# A nanobody against an Enterobacterales cytoplasmic protein, mutation by mutation

The target is a cytoplasmic protein from Enterobacterales, or possibly one domain of it: MELNLNTWLVGLSVDVGGTEMMVYYLVSASDLAQAEAGVLEMGRTWWPSLQREDDRHRWEYAAGVVWFNSIVLLDDVENSILRGLKFLDAWTVTGAPDAPVLRDEWGNDWRDITR

The starting binder is a nanobody: EVQLVESGGGLVQPGGSLRLSCAASGRISDLPGMAWYRQAPGKGRELVAGILSFGRLFYADSVKGRFTISRDNAKNTLYLQMNSLRPEDTAVYYCVADSRFNLAIDPSPEEPWKYWGQGTLVTVSS

Predicted complex (target, then binder):
Amino acid sequence: MELNLNTWLVGLSVDVGGTEMMVYYLVSASDLAQAEAGVLEMGRTWWPSLQREDDRHRWEYAAGVVWFNSIVLLDDVENSILRGLKFLDAWTVTGAPDAPVLRDEWGNDWRDITR
Amino acid sequence: EVQLVESGGGLVQPGGSLRLSCAASGRISDLPGMAWYRQAPGKGRELVAGILSFGRLFYADSVKGRFTISRDNAKNTLYLQMNSLRPEDTAVYYCVADSRFNLAIDPSPEEPWKYWGQGTLVTVSS
């Protein structure tokens, strides 16, 4: 079964003990709103025990802070190149906006890897 | 590639209303950022209003409460409803879009948006 999905390159910033890094994902979904639901799920479940979330999509945990940094719609060429390099994890978002399901290329569920 | 075409400009008296439309060639439901700019004669460009990722809205202080940005994904069209128009709103209005967006800050007037329409003239004069 094939659907016409778009893919976005999503950047999250992660700060642990004052050391900040960027983490990038390929996120595929039927439209931007579904991709954004997936990003919110990622942020809210990044580590166990979310402590606080604000309206700028910043997620505070005991272990550190995660925040939404960027989202870029990829065209077909960009998507093909980035997928072909095989260094970015790719997640497909399905389900309702308030109950997104994220699965990777191997069928793993995001919730199962984040505890 | 996204192509943007504005319409709905015209001559209106102060206190009047206009609704601008921006028809897009690509699916606007996939774009993380769309906005309206304006440029008055002899002036620089000014960011007027924007629809950003996660549905976040931006309005310049000069238009807050008078202008409303919206989009209709089914019609693939961005709108700017302009109420209580003033002579200083006279300008060419441009629809803009970009495939990228950074939520760290509100967009600046200098933001290098990738796609620009040709513009539609709005004249507010008695």
């Amino acid at each position: 079964m094939e659907l016409n999905l778009n893919t976005w390159l999503v950047g999250l910033s992660v700060d642990v003990g004052g050391t900040e890094m960027m983490v990038y994902y390929l996120v595929s979904a039927s439209d931007l709103a579904q991709a954004e639901a997936g990003v919110l799920e990622m942020g809210r479940t990044w580590w166990p025990s979310l402590q606080r979330e604000d309206d700028r999509h910043r997620w505070e945990y005991a272990a550190g802070v995660v925040w939404f940094n960027s989202i870029v719609l990829l065209d077909d060429v960009e998507n093909s190149i980035l997928r072909g390099l095989k260094f970015l994890d790719a997640w497909t978002v399905t389900g309702a906006p308030d109950a997104p399901v994220l699965r990777d290329e191997w069928g793993n569920d995001w919730r199962d890897i984040t505890r | 590639e996204v192509q943007l075409v504005e319409s709905g400009g015209g001559l209106v008296q102060p206190g009047g209303s206009l609704r601008l439309s921006c028809a897009a060639s690509g699916r606007i439901s996939d774009l993380p950022g769309m906005a309206w700019y304006r440029q008055a004669p002899g002036k620089g460009r000014e960011l007027v209003a924007g629809i950003l990722s996660f549905g976040r809205l931006f309005y310049a202080d000069s238009v807050k409460g008078r202008f409303t940005i919206s989009r209709d994904n089914a019609k693939n069209t961005l709108y700017l409803q302009m109420n209580s128009l003033r002579p200083e709103d006279t300008a060419v209005y441009y629809c803009v879009a970009d495939s990228r967006f950074n939520l760290a800050i509100d967009p600046s007037p200098e933001e290098p948006w990738k796609y620009w329409g040709q513009g539609t003239l709005v004249t507010v004069s008695s």

Residues are numbered sequentially along each chain, not by an antibody scheme. Every structure and binding effect here is computed rather than measured.

The target site combines a largely hydrophobic helix face (Leu32, Glu36, Val39 and Leu40) with strands carrying Asn6, Trp8, His57 and the stretch from Phe68 to Leu73. Loops add Ser30, Asp31, Asp55 and Arg56.

The nanobody's CDR1 loop meets target Trp8 and Leu32, CDR2 reaches the helix, and CDR3 makes backbone hydrogen bonds to target Ile71 and Leu73. Each candidate is built from and compared with the working design, the best sequence so far.

## Alanine in place of Ser29, isoleucine in place of Gly33

After these two CDR1 mutations, the predicted affinity is higher. Ala29 keeps serine's backbone hydrogen bond with target Leu32, and position 33 makes no lasting target contact before or after. The gains appear elsewhere: binder Ser53 hydrogen-bonds to target Glu36, and binder Phe101 settles against target Phe68 and Ile71. The loops may be better supported, though neither mutation can be credited alone. Both enter the working design.

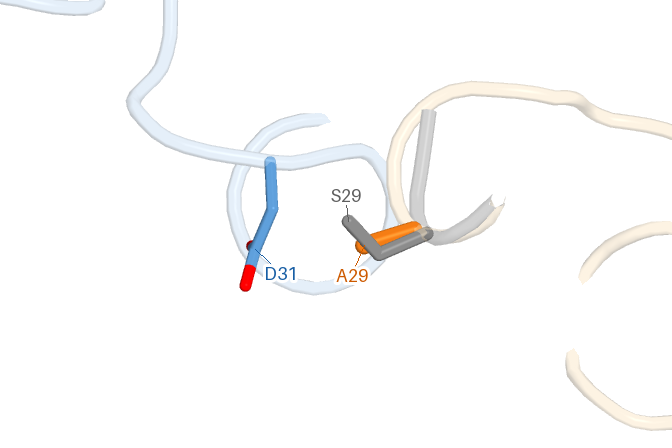
Alanine in place of Ser29 near target Asp31, with the old side chain gray, the new one orange and target residues blue. In every panel, a dashed line is a polar contact in that particular model; the text follows the consensus of the predictions, so the two can differ.

## Serine in place of Pro32, proline in place of Ser53

This candidate is predicted to associate less readily than the working design. In CDR1, Pro32 only grazes target Leu32, Ile71 and Leu73, whereas serine hydrogen-bonds to the Ile71 backbone. In CDR2, Pro53 trades the hydrogen bond to target Glu36 for contact with Phe68 and Ile71.

Meanwhile, binder Asp30 loses its backbone bond to target Trp8 and its contact with Leu73, and binder Phe101 leaves target Ile71. Proline restricts the backbone, so removing one and adding another may reshape both loops. Neither mutation is kept.

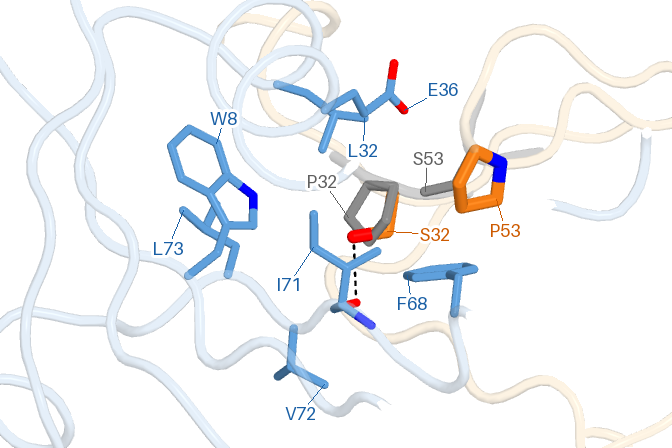
Serine in place of Pro32 and proline in place of Ser53, with target residues including Leu32, Glu36, Phe68 and Ile71.

## Leucine in place of Asp30, glutamine in place of Pro32

Following these CDR1 mutations, the nanobody is predicted to bind far more weakly. In the working design, Asp30 hydrogen-bonds to target Asn6, has a backbone bond to Trp8 and rests against Trp8 and Leu73, while Pro32 makes only light contact. The candidate cannot be placed reliably on the target, so contacts cannot tell us which mutation is responsible. The pair is set aside.

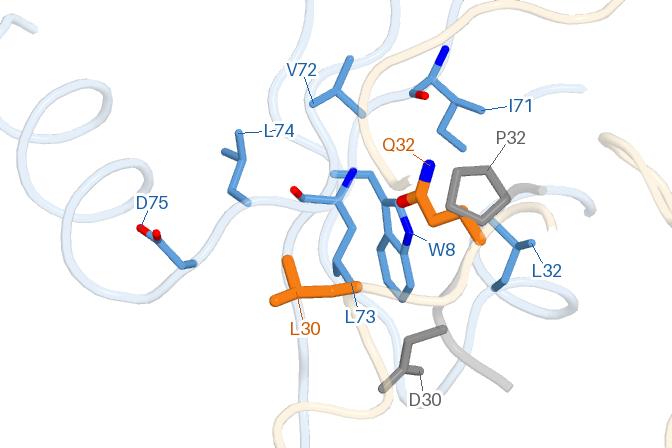
Leucine in place of Asp30 and glutamine in place of Pro32, laid onto the earlier design's pose near target Trp8, Leu32, Ile71 and Leu73.

## Valine in place of Phe54

This candidate's predicted affinity sinks far below that of the working design. Phe54, in CDR2, nestles among target Glu36, Val39, Leu40, His57 and Phe68, with a backbone hydrogen bond to Glu36. Valine yields no dependable bound structure. It is hydrophobic but probably too short to span the space between helix and strands, and Phe54 stays.

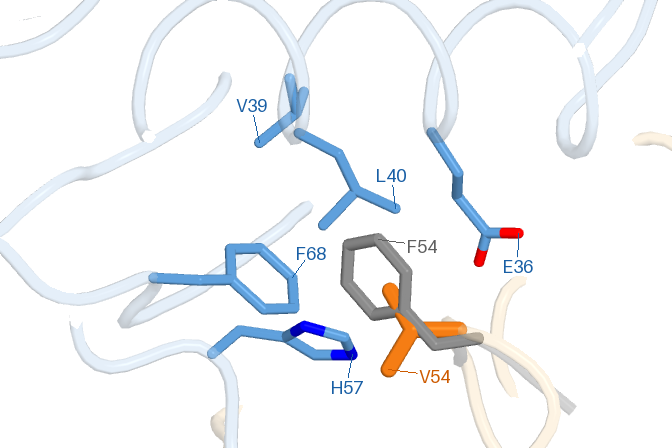
Valine in place of Phe54, with target Glu36, Val39, Leu40, His57 and Phe68.

## Leucine in place of Pro32

After this single CDR1 mutation, the computed affinity is much lower. Proline's faint contacts with target Leu32, Ile71 and Leu73 hardly explain such a loss, and the candidate's position on the target is uncertain. Proline may hold the loop in shape, which would fit the losses in the candidates carrying serine or glutamine here. Pro32 stays.

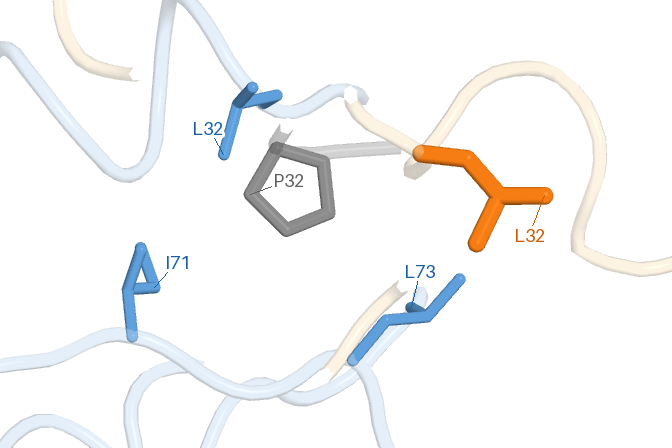
Leucine in place of binder Pro32, laid onto the earlier design's pose beside target Leu32, Ile71 and Leu73.

## Lysine in place of Arg27, arginine in place of Phe101

This candidate is expected to associate far less readily than the working design. Beforehand, Arg27 in CDR1 hydrogen-bonds to the backbone of target Ser30. Phe101 in CDR3 lies against target Phe68 and Ile71 and pairs with the Ile71 backbone. No convincing complex emerges afterwards. A charge on that hydrophobic patch could be costly, but the shorter lysine may also miss its partner. Both mutations are dropped.

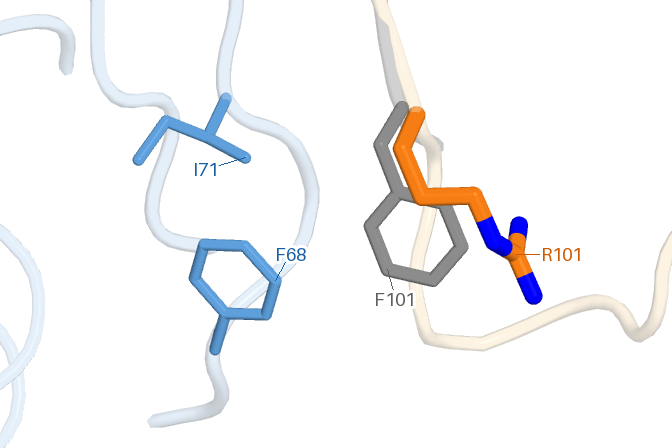
Arginine in place of Phe101, with target Phe68 and Ile71.

## Tyrosine in place of Ser53, serine in place of Arg100

Following these mutations, modelled binding is weaker. Tyr53 gives up the hydrogen bond to target Glu36 and leans on His57 and Phe68, while Ser100 in CDR3 touches target Val72 as arginine does. Binder Arg56 gains a hydrogen bond to the backbone of target Asp55, but binder Phe101 loses its packing against target Phe68 and Ile71. The bulky tyrosine may compete with Phe101 for space, although its effect is not isolated. Neither mutation is kept.

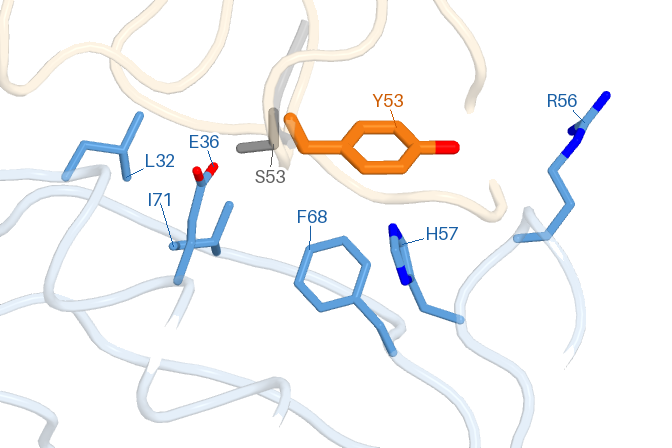
Tyrosine in place of Ser53, with target residues including Glu36, His57, Phe68 and Ile71.

## Leucine in place of Phe54

The leucine candidate's computed affinity falls far below that of the working design. No trustworthy arrangement replaces the ring's contacts with the target helix, His57 and Phe68. Leucine is larger than valine and still strongly hydrophobic, so this pocket seems to need the reach or flat shape of an aromatic ring. Phe54 is retained.

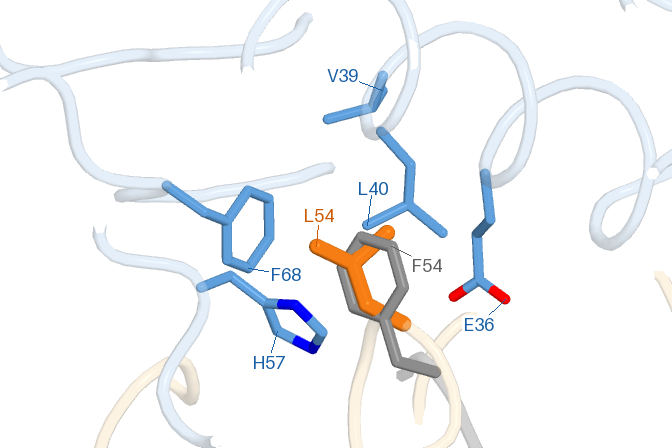
Leucine in place of Phe54, with target Glu36, Val39, Leu40, His57 and Phe68.

## Glutamate in place of Ala29, glutamine in place of Phe101

After these mutations, the predicted affinity is about the same. Glu29 loses the backbone bond with target Leu32 and brings its negative charge close to target Asp31. Gln101 keeps the backbone bond with target Ile71 but lacks the ring's packing. The contacts of binder Ser53 with target Glu36 and binder Asn102 with target Ser70 also disappear.

These losses do not explain a level result, which suggests that a ring at position 101 is dispensable. The working design is unchanged.

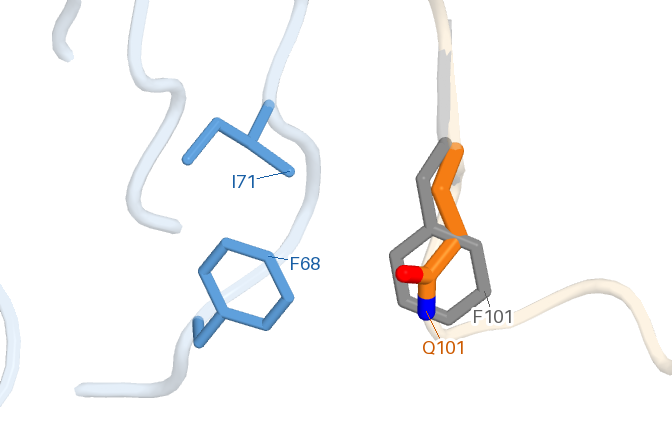
Glutamine in place of Phe101, with target Phe68 and Ile71.

## Serine in place of Phe54

This candidate is predicted to associate much less readily than the working design. Its bound geometry is too uncertain to read, but a small polar side chain presumably cannot cover target Val39, Leu40 and Phe68 as phenylalanine does. The mutation is discarded.

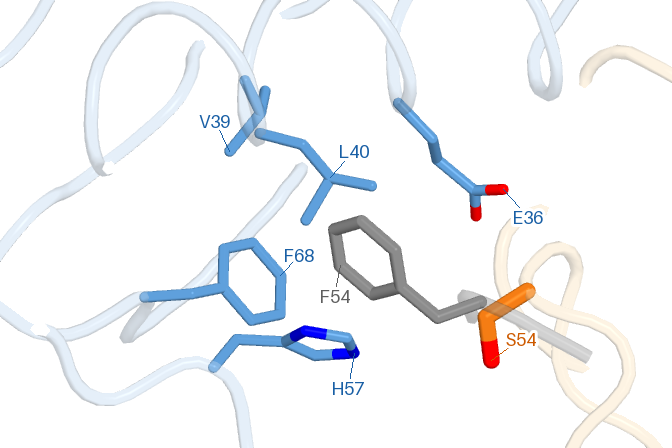
Serine in place of Phe54, laid onto the earlier design's pose among target Glu36, Val39, Leu40, His57 and Phe68.

## Threonine in place of Ser99

Following this CDR3 mutation, the nanobody is predicted to bind more strongly. Both residues make a backbone hydrogen bond with target Leu73, but threonine also presses against that leucine. Threonine is serine with an added methyl group, which probably buries a little more hydrophobic surface without disturbing the backbone pairing. Thr99 joins the working design.

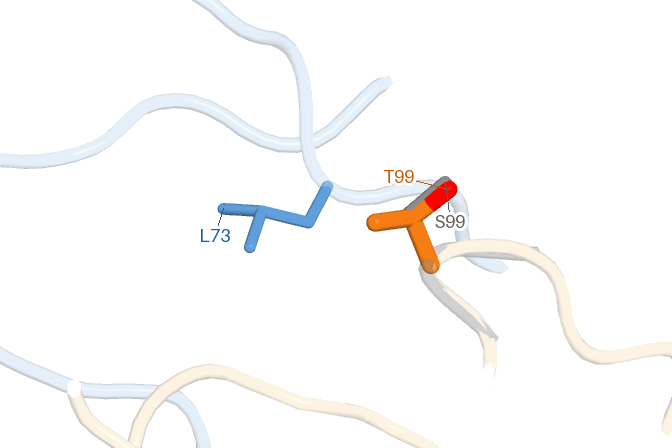
Threonine in place of Ser99, beside target Leu73.

## Aspartate in place of Phe54

This candidate's expected affinity drops far below that of the working design. It has no reliable placement on the target. Aspartate would remove the ring's packing and put a negative charge in a largely hydrophobic pocket next to target Glu36, a likely double penalty. Phe54 remains.

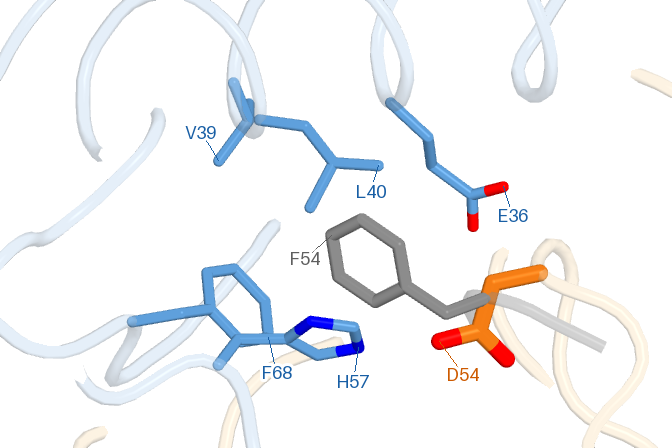
Aspartate in place of Phe54, laid onto the earlier design's pose among target Glu36, Val39, Leu40, His57 and Phe68.

## Serine in place of Ala29, leucine in place of Ile105

After these mutations, the computed affinity is essentially unchanged. Serine and alanine make the same backbone bond with target Leu32, and neither residue at CDR3 position 105 holds a steady target contact. This hints that Ile33 matters more than Ala29 in the first candidate, though neither is tested alone. The working design keeps Ala29 and Ile105.

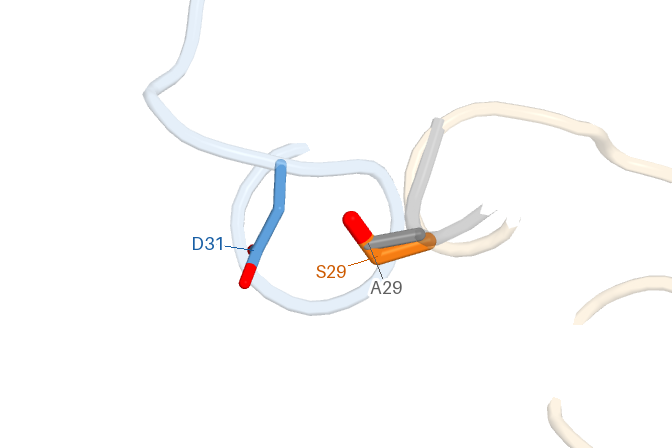
Serine in place of Ala29, near target Asp31.

## Alanine in place of Ser53

This candidate is predicted to associate more readily than the working design. Alanine loses the hydrogen bond to target Glu36 and only brushes Glu36 and Ile71, so contacts alone do not explain the gain. A buried hydroxyl must shed its water, and serine's bond may not repay that cost. Alanine would avoid the penalty without tyrosine's bulk or proline's backbone constraint. Ala53 is carried forward.

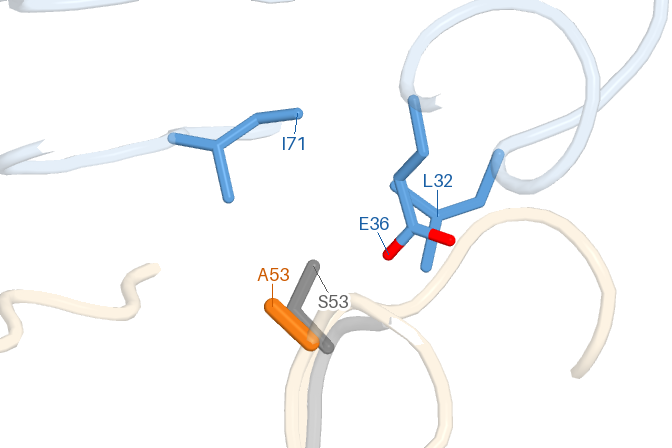
Alanine in place of Ser53, with target Leu32, Glu36 and Ile71.

## Leucine in place of Asp30, lysine in place of Leu103

Following these mutations, modelled binding is stronger. Leu30 loses aspartate's hydrogen bond to target Asn6, keeps the backbone bond to Trp8, and fits against Asn6, Trp8, Asp31 and Leu73. It may benefit from covering hydrophobic surface and removing a negative charge near target Asp31.

In the working design, Leu103 of CDR3 touches target Asn69 and pairs with its backbone. Lysine keeps both contacts, lies along target Arg56 and Phe68, and hydrogen-bonds to the backbone of that arginine. Both mutations are kept, and their contributions cannot be separated. Since Leu30 is tolerated here, glutamine in place of Pro32 is the likelier cause of that earlier pair's loss.

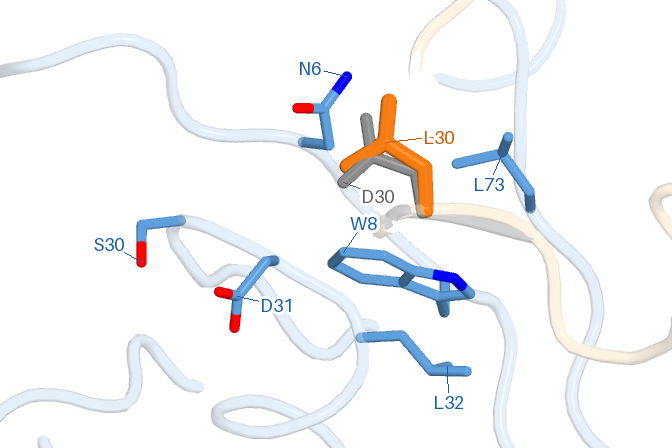
Leucine in place of binder Asp30, with target residues including Asn6, Trp8, Asp31 and Leu73.

## The resulting design and what the target favors

The best design overall carries Ala29, Leu30, Ile33, Ala53, Thr99 and Lys103, and is predicted to bind far better than the start, with a confidently modelled interface.

Its sequence is: EVQLVESGGGLVQPGGSLRLSCAASGRIALLPIMAWYRQAPGKGRELVAGILAFGRLFYADSVKGRFTISRDNAKNTLYLQMNSLRPEDTAVYYCVADTRFNKAIDPSPEEPWKYWGQGTLVTVSS

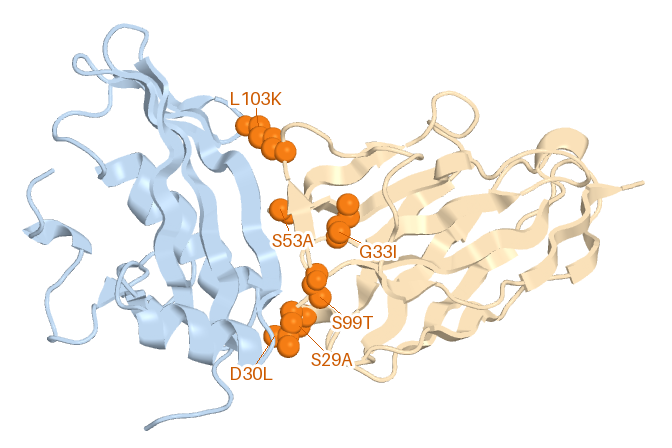
The whole final complex, with the target pale blue, the binder pale orange and the side chains that differ from the start as orange spheres.

The predictions favor a binder anchored by Phe54 between the target's helix and strands, with Pro32 retained, probably to shape CDR1. They favor a CDR3 whose backbone at positions 99, 101 and 103 pairs with target Leu73, Ile71 and Asn69, respectively.

Around that core, they prefer a small nonpolar alanine at binder position 53 and threonine's extra methyl at 99. Hydrophobic Leu30 with long, flexible Lys103 is favored as a pair, as is Ala29 with Ile33. Positions 29, 101 and 105 appear to allow some variety.

The clearest things to avoid are aliphatic, small polar or acidic replacements for Phe54, and the loss of Pro32. Proline or tyrosine at 53 and arginine at 101 also look unfavorable, though each is seen only alongside another mutation.